User: The target is an antitoxin Xre/MbcA/ParS-like toxin-binding domain-containing protein from Paenibacillus, possibly a single domain of it: MRDIYLKEFKPENWANMVQIYQERYAQVDPAIRAKVVESKIPKEIQIVLLPDMGEYLLTWMDRKVPALGNETPLDYLKSEEGTKALKAAILRMPR

The starting antibody Fv is: VH: QVQLVQSGAEVKKPGSSVKVSCKASGGDFDEVFISWVRQAPGQGLEYLGEVFAGSNKANYNKKFKGRVTITADKSTSTAYMELSSLRSEDTAVYYCARRPLFVPPGETSSEYWGQGTMVTVSS VL: DVVMTQSPLSLPVTLGQPASISCRSSQSLLDSNGIYMLNWFQQRPGQSPRRLIYKSSIRDSGVPDRFSGSGSGTDFTLKISRVEAEDVGVYYCMQTIQLPYTFGQGTKLEIK

The two are predicted to dock like this:
């Protein structure tokens, strides 16, 4: 699972997504942002996911996710390659 | 397997409100979006908004600003759409639809629709 | 709002023949990830809509492979390679590039 995502990862696409989400992120309830800011979730992932998922992002980080090969997002974040793979998985989400 | 069952038809007077329910069964409810679309008689489709069921975070079509509220109740696996200050032009069939947050590699998304709820607004 | 324009609005087709439905948007549907945010729906007579295609070309689960989507920029096409009797209904495109999401006016497909 991770290797498939890692091969798909394009840093330019991720950077563009983060840029597009800045305005939506700024409109998230400050109380919710404050809760997530204290987490170990990378800021760019907070920017991209919080506008759609809200506080569920905190729960999701600890869930075994089938799309991640039944690993958790936190497990992916333990390495640089895992973080790139997680970003690639986020880019694949249907919208 | 996955089913969305909506509440029954409603007849309403102008100026009143309607709340349509959409009960999901046969799947995970926490990691899905529930969207609402309406169709006036003999007309096309119009998007109202959606809610992420895991967090109750909603996004709306601004055309309905202040009149539509979309919510989800995880404990009952039910989404709701409430439309206030009803007008005759709000007469339509109202549909809910469910799509997943994630699709694993090698799989494709499935979108499931409720049967529709007729709302008639007349004096 | 993004305006979605379908053509033709009425499409009589001989059973077993191909059909093609066009959808044009008032602005590009390319998102920041290089993906075209365009869906296709089918509504059979008396039924709820059904998504056929998402992200311009990906078939929804369980959709027959005679349905295909293509296009780029502002111009998109739904093709049915061999029309069957069950394909009668109204077809809609919908953009998901920005809120509010908007539909085309619909194309009524009939067997002649």

Where do they meet?

Advisor: All structures and binding effects here are computed predictions, not measurements. H: and L: mark the antibody's heavy and light chains, target residues have no prefix, and numbering is sequential along each chain.

CDR-H1 and CDR-H2 gather around Met53, Tyr56 and Arg63. CDR-H3 covers a hydrophobic patch including Trp60, Ala67 and Met93, while the light chain meets Asn16 and the target's C-terminal end.

User: What does H:p.Pro104Gln + L:p.Ser32Asn do?

Advisor: H:Pro104 rests against Ala67, and L:Ser32 against Asn16. The variant is expected to make little difference. The glutamine adds Met1 and a hydrogen bond to the Pro66 backbone, while the asparagine reaches Ile20 and bonds to Asn16 through its own backbone. These bonds may only replace ones made with water.

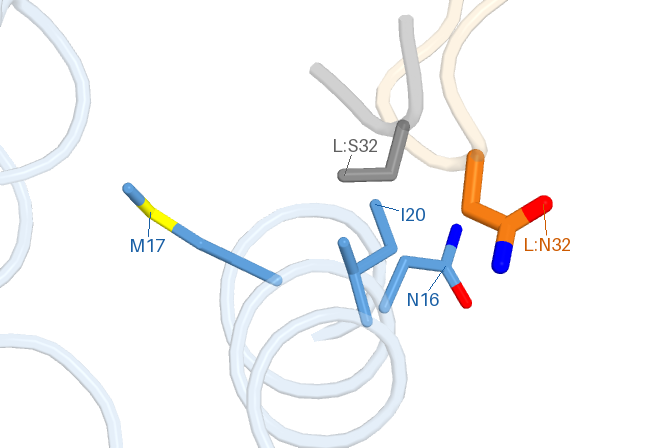
L:p.Ser32Asn beside Asn16, Met17 and Ile20, with the old side chain gray, the new one orange and target residues blue. These views use one predicted model apiece and draw its polar contacts as dashes; the description keeps to bonds found in a majority of the models.

User: And H:p.Gly54Ile + L:p.Ser32His?

Advisor: H:Gly54 grazes Tyr56, and L:Ser32 touches Asn16. Predicted binding stays level. Isoleucine leans on Tyr56 and histidine adds Met17, but H:Asp30 loses Tyr56, so the contacts may simply trade off.

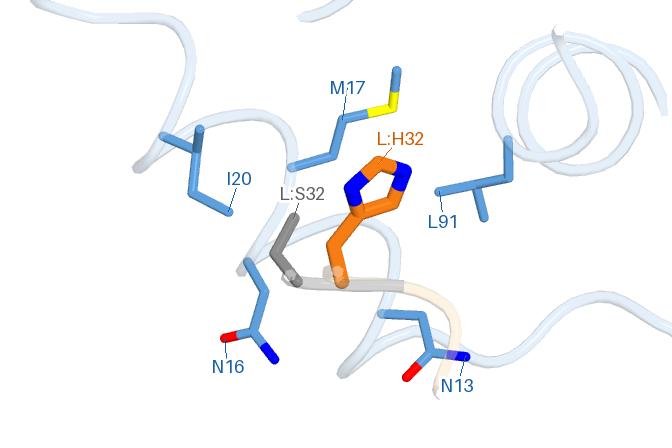
L:p.Ser32His near Asn13, Asn16 and Met17.

User: What about H:p.Gly106Leu + L:p.Thr96Val?

Advisor: H:Gly106 and L:Thr96 only brush Arg92 and Arg95, respectively. This pair is expected neither to help nor to hurt. Leucine remains peripheral, while valine and H:Arg99 settle against Arg95, whose flexible side chain may offer little reward for packing.

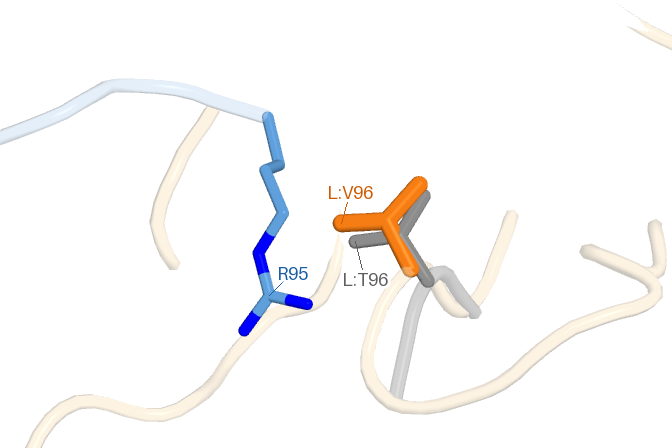
L:p.Thr96Val next to Arg95.

User: How does H:p.Phe52Val + H:p.Pro105Thr fare?

Advisor: H:Phe52 lies against Met53 and Tyr56, and H:Pro105 against Met1, Ile4 and Tyr5. Replacing both is expected to hurt badly. No reliable complex emerges, so the new contacts are unknown. Losing either the aromatic surface or proline's restraint on the loop could be responsible.

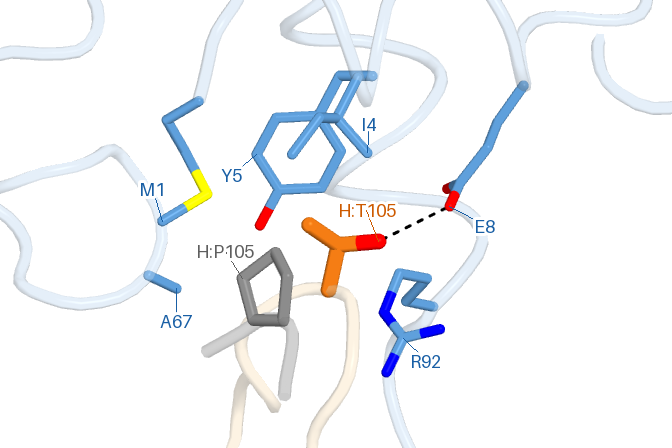
H:p.Pro105Thr with Met1, Ile4 and Tyr5.

User: And H:p.Phe52Val + H:p.Ser55Tyr?

Advisor: Alongside H:Phe52 on Met53 and Tyr56, H:Ser55 hydrogen-bonds to the Met53 backbone and touches Gly54 and Tyr56. These changes are expected to hurt severely, and the binder's placement is too uncertain to read contacts. Valine may be too small for its site, tyrosine too large, or both.

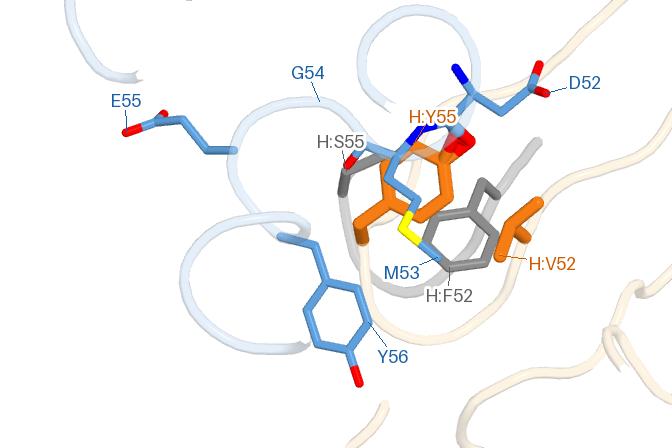
H:p.Phe52Val + H:p.Ser55Tyr around Met53, Gly54 and Tyr56.

User: What follows from H:p.Asn59Asp + L:p.Ser32Asp?

Advisor: H:Asn59 skims Arg24 and Asp52, while L:Ser32 meets Asn16. No real shift in binding is expected. H:Asp59 stays marginal. L:Asp32 reaches Ile20 and bonds through its backbone to Asn16. Arg92 gains a hydrogen bond with H:Val103 but loses one with L:Lys55, perhaps an even exchange.

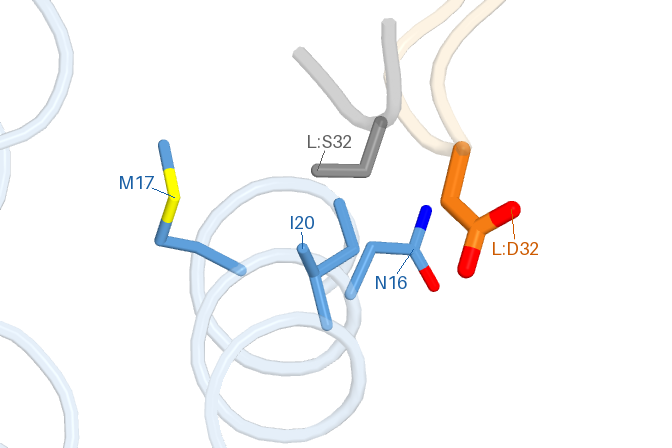
L:p.Ser32Asp facing Asn16, Met17 and Ile20.

User: What about H:p.Glu31Trp + H:p.Ser55Leu?

Advisor: H:Glu31 forms a salt bridge with Arg63 and a hydrogen bond with Tyr56, and H:Ser55 bonds to the Met53 backbone. The variant is expected to hurt greatly, leaving no trustworthy model of the contacts. Bulky hydrophobic side chains plausibly break those polar links or crowd the site.

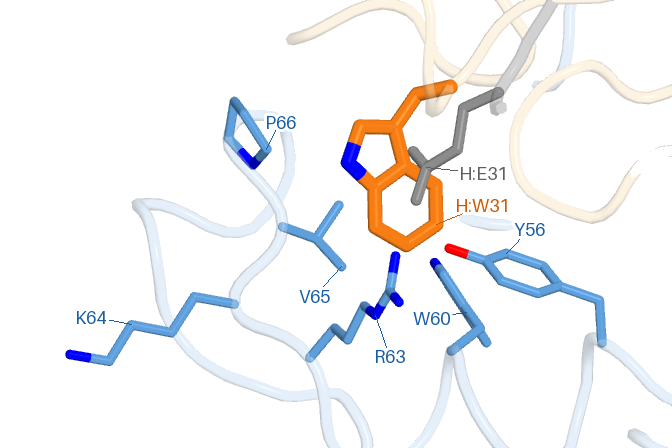
H:p.Glu31Trp near Tyr56, Trp60 and Arg63.

User: And H:p.Glu31Met + H:p.Leu101Phe?

Advisor: H:Glu31 holds Tyr56 and Arg63, and H:Leu101 touches Met53 and Met93. The prediction roughly matches the parent sequence. Methionine lies along Met53, Tyr56 and Trp60, and phenylalanine adds Leu49. H:Asp30 takes over the Arg63 salt bridge, which may make the glutamate dispensable.

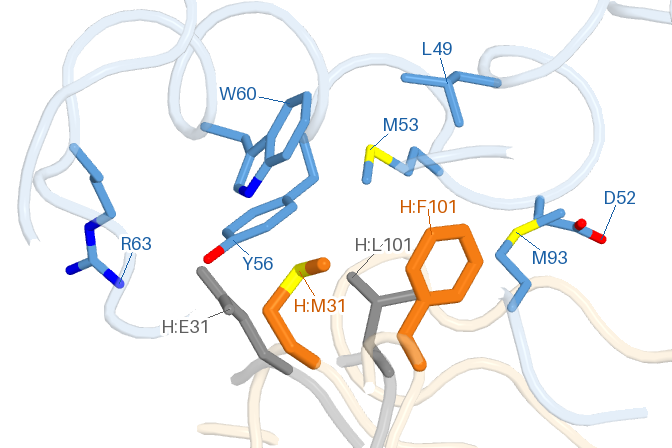
H:p.Glu31Met + H:p.Leu101Phe among Leu49, Met53, Tyr56 and Trp60.

User: What does H:p.Gly54Asp + H:p.Ser55Asp do?

Advisor: H:Gly54 sits at the edge of Tyr56, and H:Ser55 bonds to the Met53 backbone. The two aspartates are expected to hurt sharply, and their contacts cannot be modelled reliably. Negative charge near Asp52 and Glu55, or loss of the serine hydroxyl, could explain it.

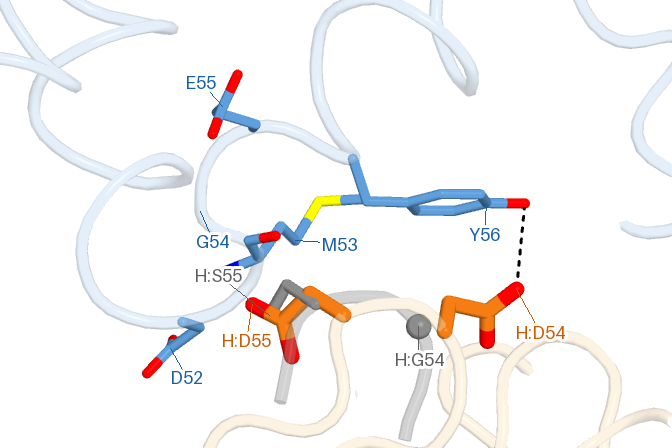
H:p.Gly54Asp + H:p.Ser55Asp beside the stretch from Asp52 to Tyr56.

User: How about H:p.Phe33Tyr + L:p.Thr96Val?

Advisor: H:Phe33 hardly reaches Asp52, and L:Thr96 is similarly loose against Arg95. The expected effect is neutral. Tyrosine stays peripheral, valine meets Arg95, and H:Asp28 gains a salt bridge with Arg63. The contacts do not explain the lack of benefit.

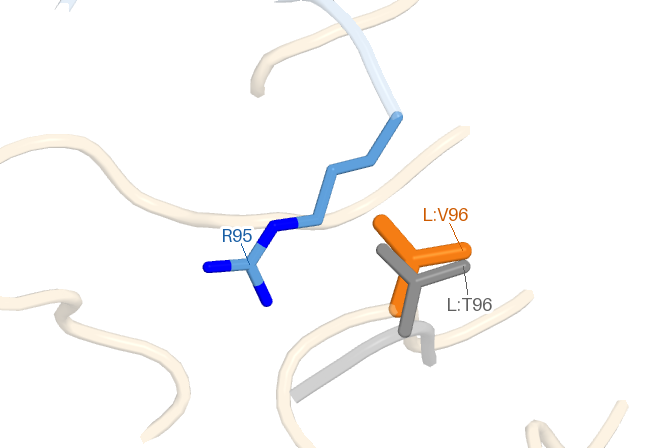
L:p.Thr96Val alongside Arg95.

User: And H:p.Phe102Met + L:p.Ser32Ala?

Advisor: H:Phe102 sits among Trp60, Ala67 and Met93, with L:Ser32 on Asn16. This variant is expected to help greatly and becomes the parent sequence. Methionine keeps those partners and adds Ala89, H:Leu101 gains Trp60, and alanine adds Met17. A flexible side chain may fit the hydrophobic patch more closely, though neither change can be credited alone.

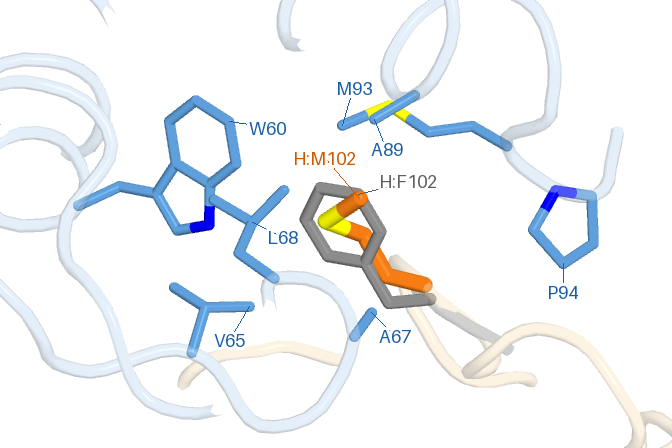
H:p.Phe102Met among Trp60, Ala67, Ala89 and Met93.

User: What about H:p.Met102Trp + L:p.Ala32Tyr?

Advisor: H:Met102 touches Trp60, Ala67, Ala89 and Met93, and L:Ala32 touches Asn16 and Met17. Binding is expected to hold steady. Tryptophan swaps Ala89 for Ile90, and tyrosine adds Ile20, Leu91 and a hydrogen bond to Arg95. H:Leu101 loses Trp60 and L:Thr96 loses a bond to the Arg95 backbone, possibly cancelling the gains.

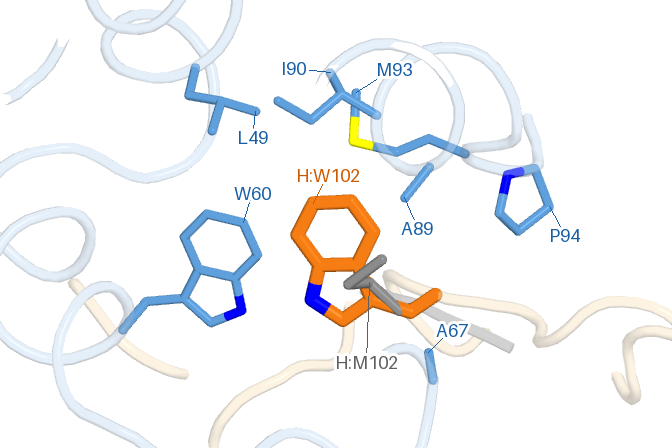
H:p.Met102Trp with Trp60, Ala89, Ile90 and Met93.

User: How does H:p.Gly54Asp + H:p.Asn59Asp compare?

Advisor: H:Gly54 grazes Tyr56, and H:Asn59 skirts Arg24, Pro51 and Asp52. Little difference is expected. H:Asp54 rests on Tyr56, while H:Asp59 forms a salt bridge with Arg24 that repulsion from Asp52 may offset. Tolerance of H:Asp54 here suggests that H:Ser55 is the sensitive position in the adjacent-aspartate variant.

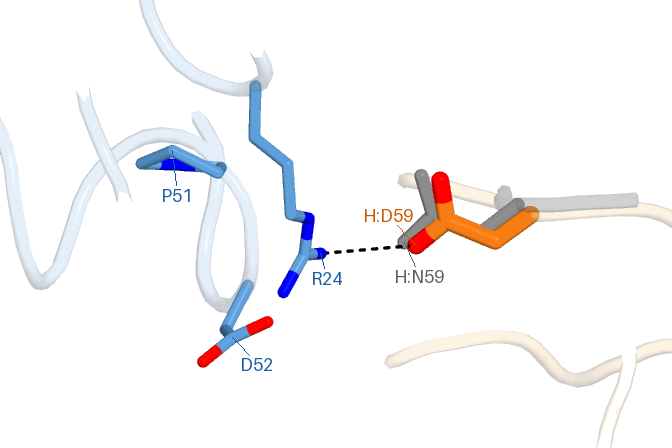
H:p.Asn59Asp near Arg24, Pro51 and Asp52.

User: And H:p.Lys57Thr + H:p.Ser110Glu?

Advisor: H:Lys57 bonds to the Pro51 backbone and touches Gly54, whereas H:Ser110 has no lasting target contact. The pair is expected to help, and both changes join the parent sequence. Threonine rests against Asp52, H:Asn59 gains a hydrogen bond to Arg24, and the glutamate stays off the target. The shorter threonine may let CDR-H2 settle better, but an indirect effect of the glutamate is possible.

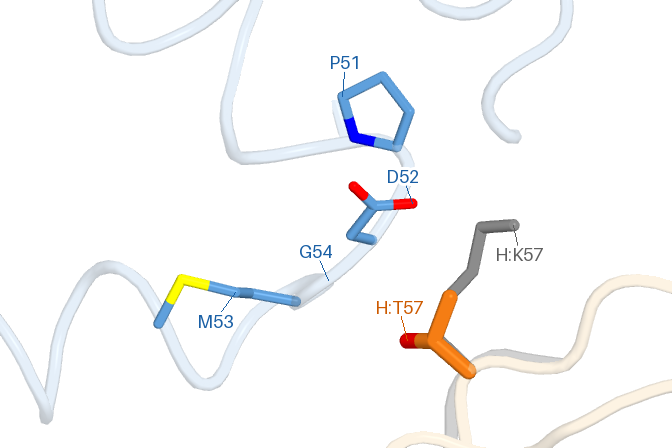
H:p.Lys57Thr beside Pro51, Asp52 and Gly54.

User: What does H:p.Ser55Asp + H:p.Met102Phe do?

Advisor: H:Ser55 bonds to the Met53 backbone, and H:Met102 occupies the Trp60 patch. Changing them is expected to hurt substantially. Aspartate bonds to the Glu55 backbone instead, phenylalanine trades Ala89 for Ile90, and H:Leu101 loses Trp60. Both the displaced bond and the altered packing may contribute.

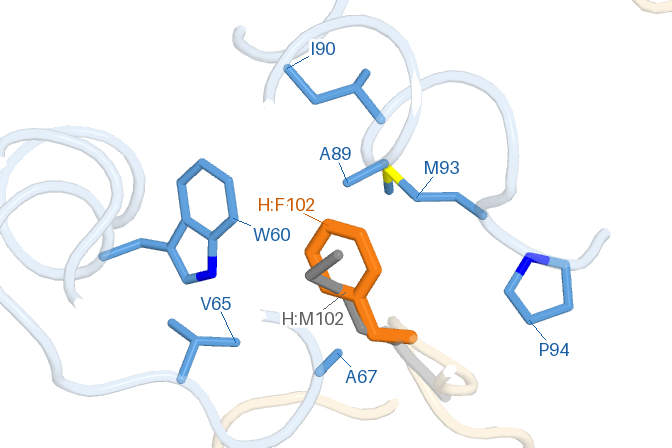
H:p.Met102Phe among Trp60, Ala89, Ile90 and Met93.

User: How about H:p.Ala53Pro + L:p.Leu30Val?

Advisor: Neither H:Ala53 nor L:Leu30 touches the target consistently. The changes are expected to help and are carried forward. Valine meets Asn16 and Ile20, L:Asn33 moves from Leu91 to Asn13, L:Ile35 also reaches Asn13, and H:Arg99 bonds to the Pro94 backbone. Proline stays off the target. A repositioned CDR-L1 or a stiffer CDR-H2 could account for the gain.

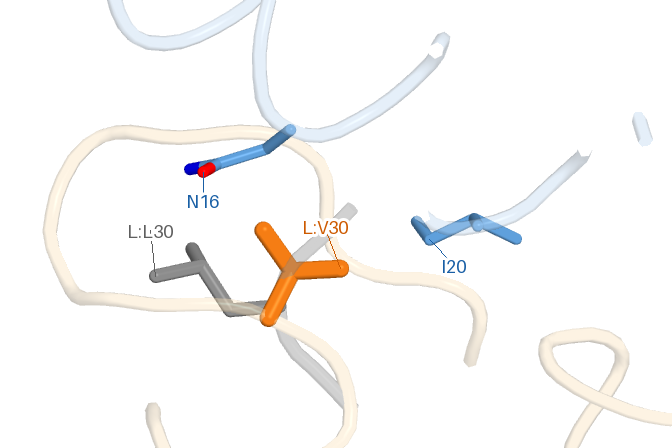
L:p.Leu30Val near Asn16 and Ile20, with the old binder laid onto the new pose.

User: Which design is best overall, and what does this target want?

Advisor: That variant is the best, with predicted binding far better than the start and a confidently modelled interface. It carries H:p.Ala53Pro + H:p.Lys57Thr + H:p.Phe102Met + H:p.Ser110Glu + L:p.Leu30Val + L:p.Ser32Ala.

Its sequence is: VH: QVQLVQSGAEVKKPGSSVKVSCKASGGDFDEVFISWVRQAPGQGLEYLGEVFPGSNTANYNKKFKGRVTITADKSTSTAYMELSSLRSEDTAVYYCARRPLMVPPGETSEEYWGQGTMVTVSS VL: DVVMTQSPLSLPVTLGQPASISCRSSQSLVDANGIYMLNWFQQRPGQSPRRLIYKSSIRDSGVPDRFSGSGSGTDFTLKISRVEAEDVGVYYCMQTIQLPYTFGQGTKLEIK

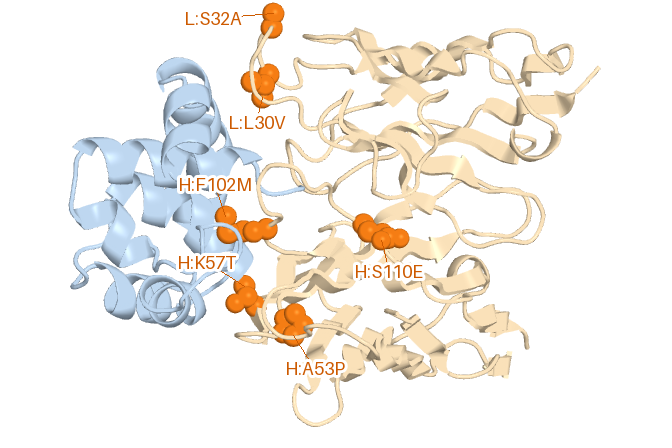
The whole final complex, with the target pale blue, the binder pale orange and side chains that differ from the start as orange spheres.

The predictions favor a hydrophobic center, with H:Leu101 and H:Met102 covering Met53, Trp60, Ala67, Ala89 and Met93, although tryptophan at H:102 is tolerated in one pairing. Beside it, they favor aromatic H:Phe52 against Met53 and Tyr56, and small H:Ser55 bonding to the Met53 backbone. An acidic CDR-H1 residue suits Arg63, and neutral, polar H:Thr57 and H:Asn59 suit the mixed charges around Arg24 and Asp52.

On the light chain, they favor compact L:Val30 and L:Ala32 near the Asn16 helix, though L:32 accepts varied side chains. L:Lys55 and L:Asn39 supply hydrogen bonds to the target's C-terminal backbone.

They disfavor valine at H:52 and bulky or acidic residues at H:55, and extra contacts at the rim often bring no predicted gain. Because the changes all come in pairs, these preferences for single positions remain inferences.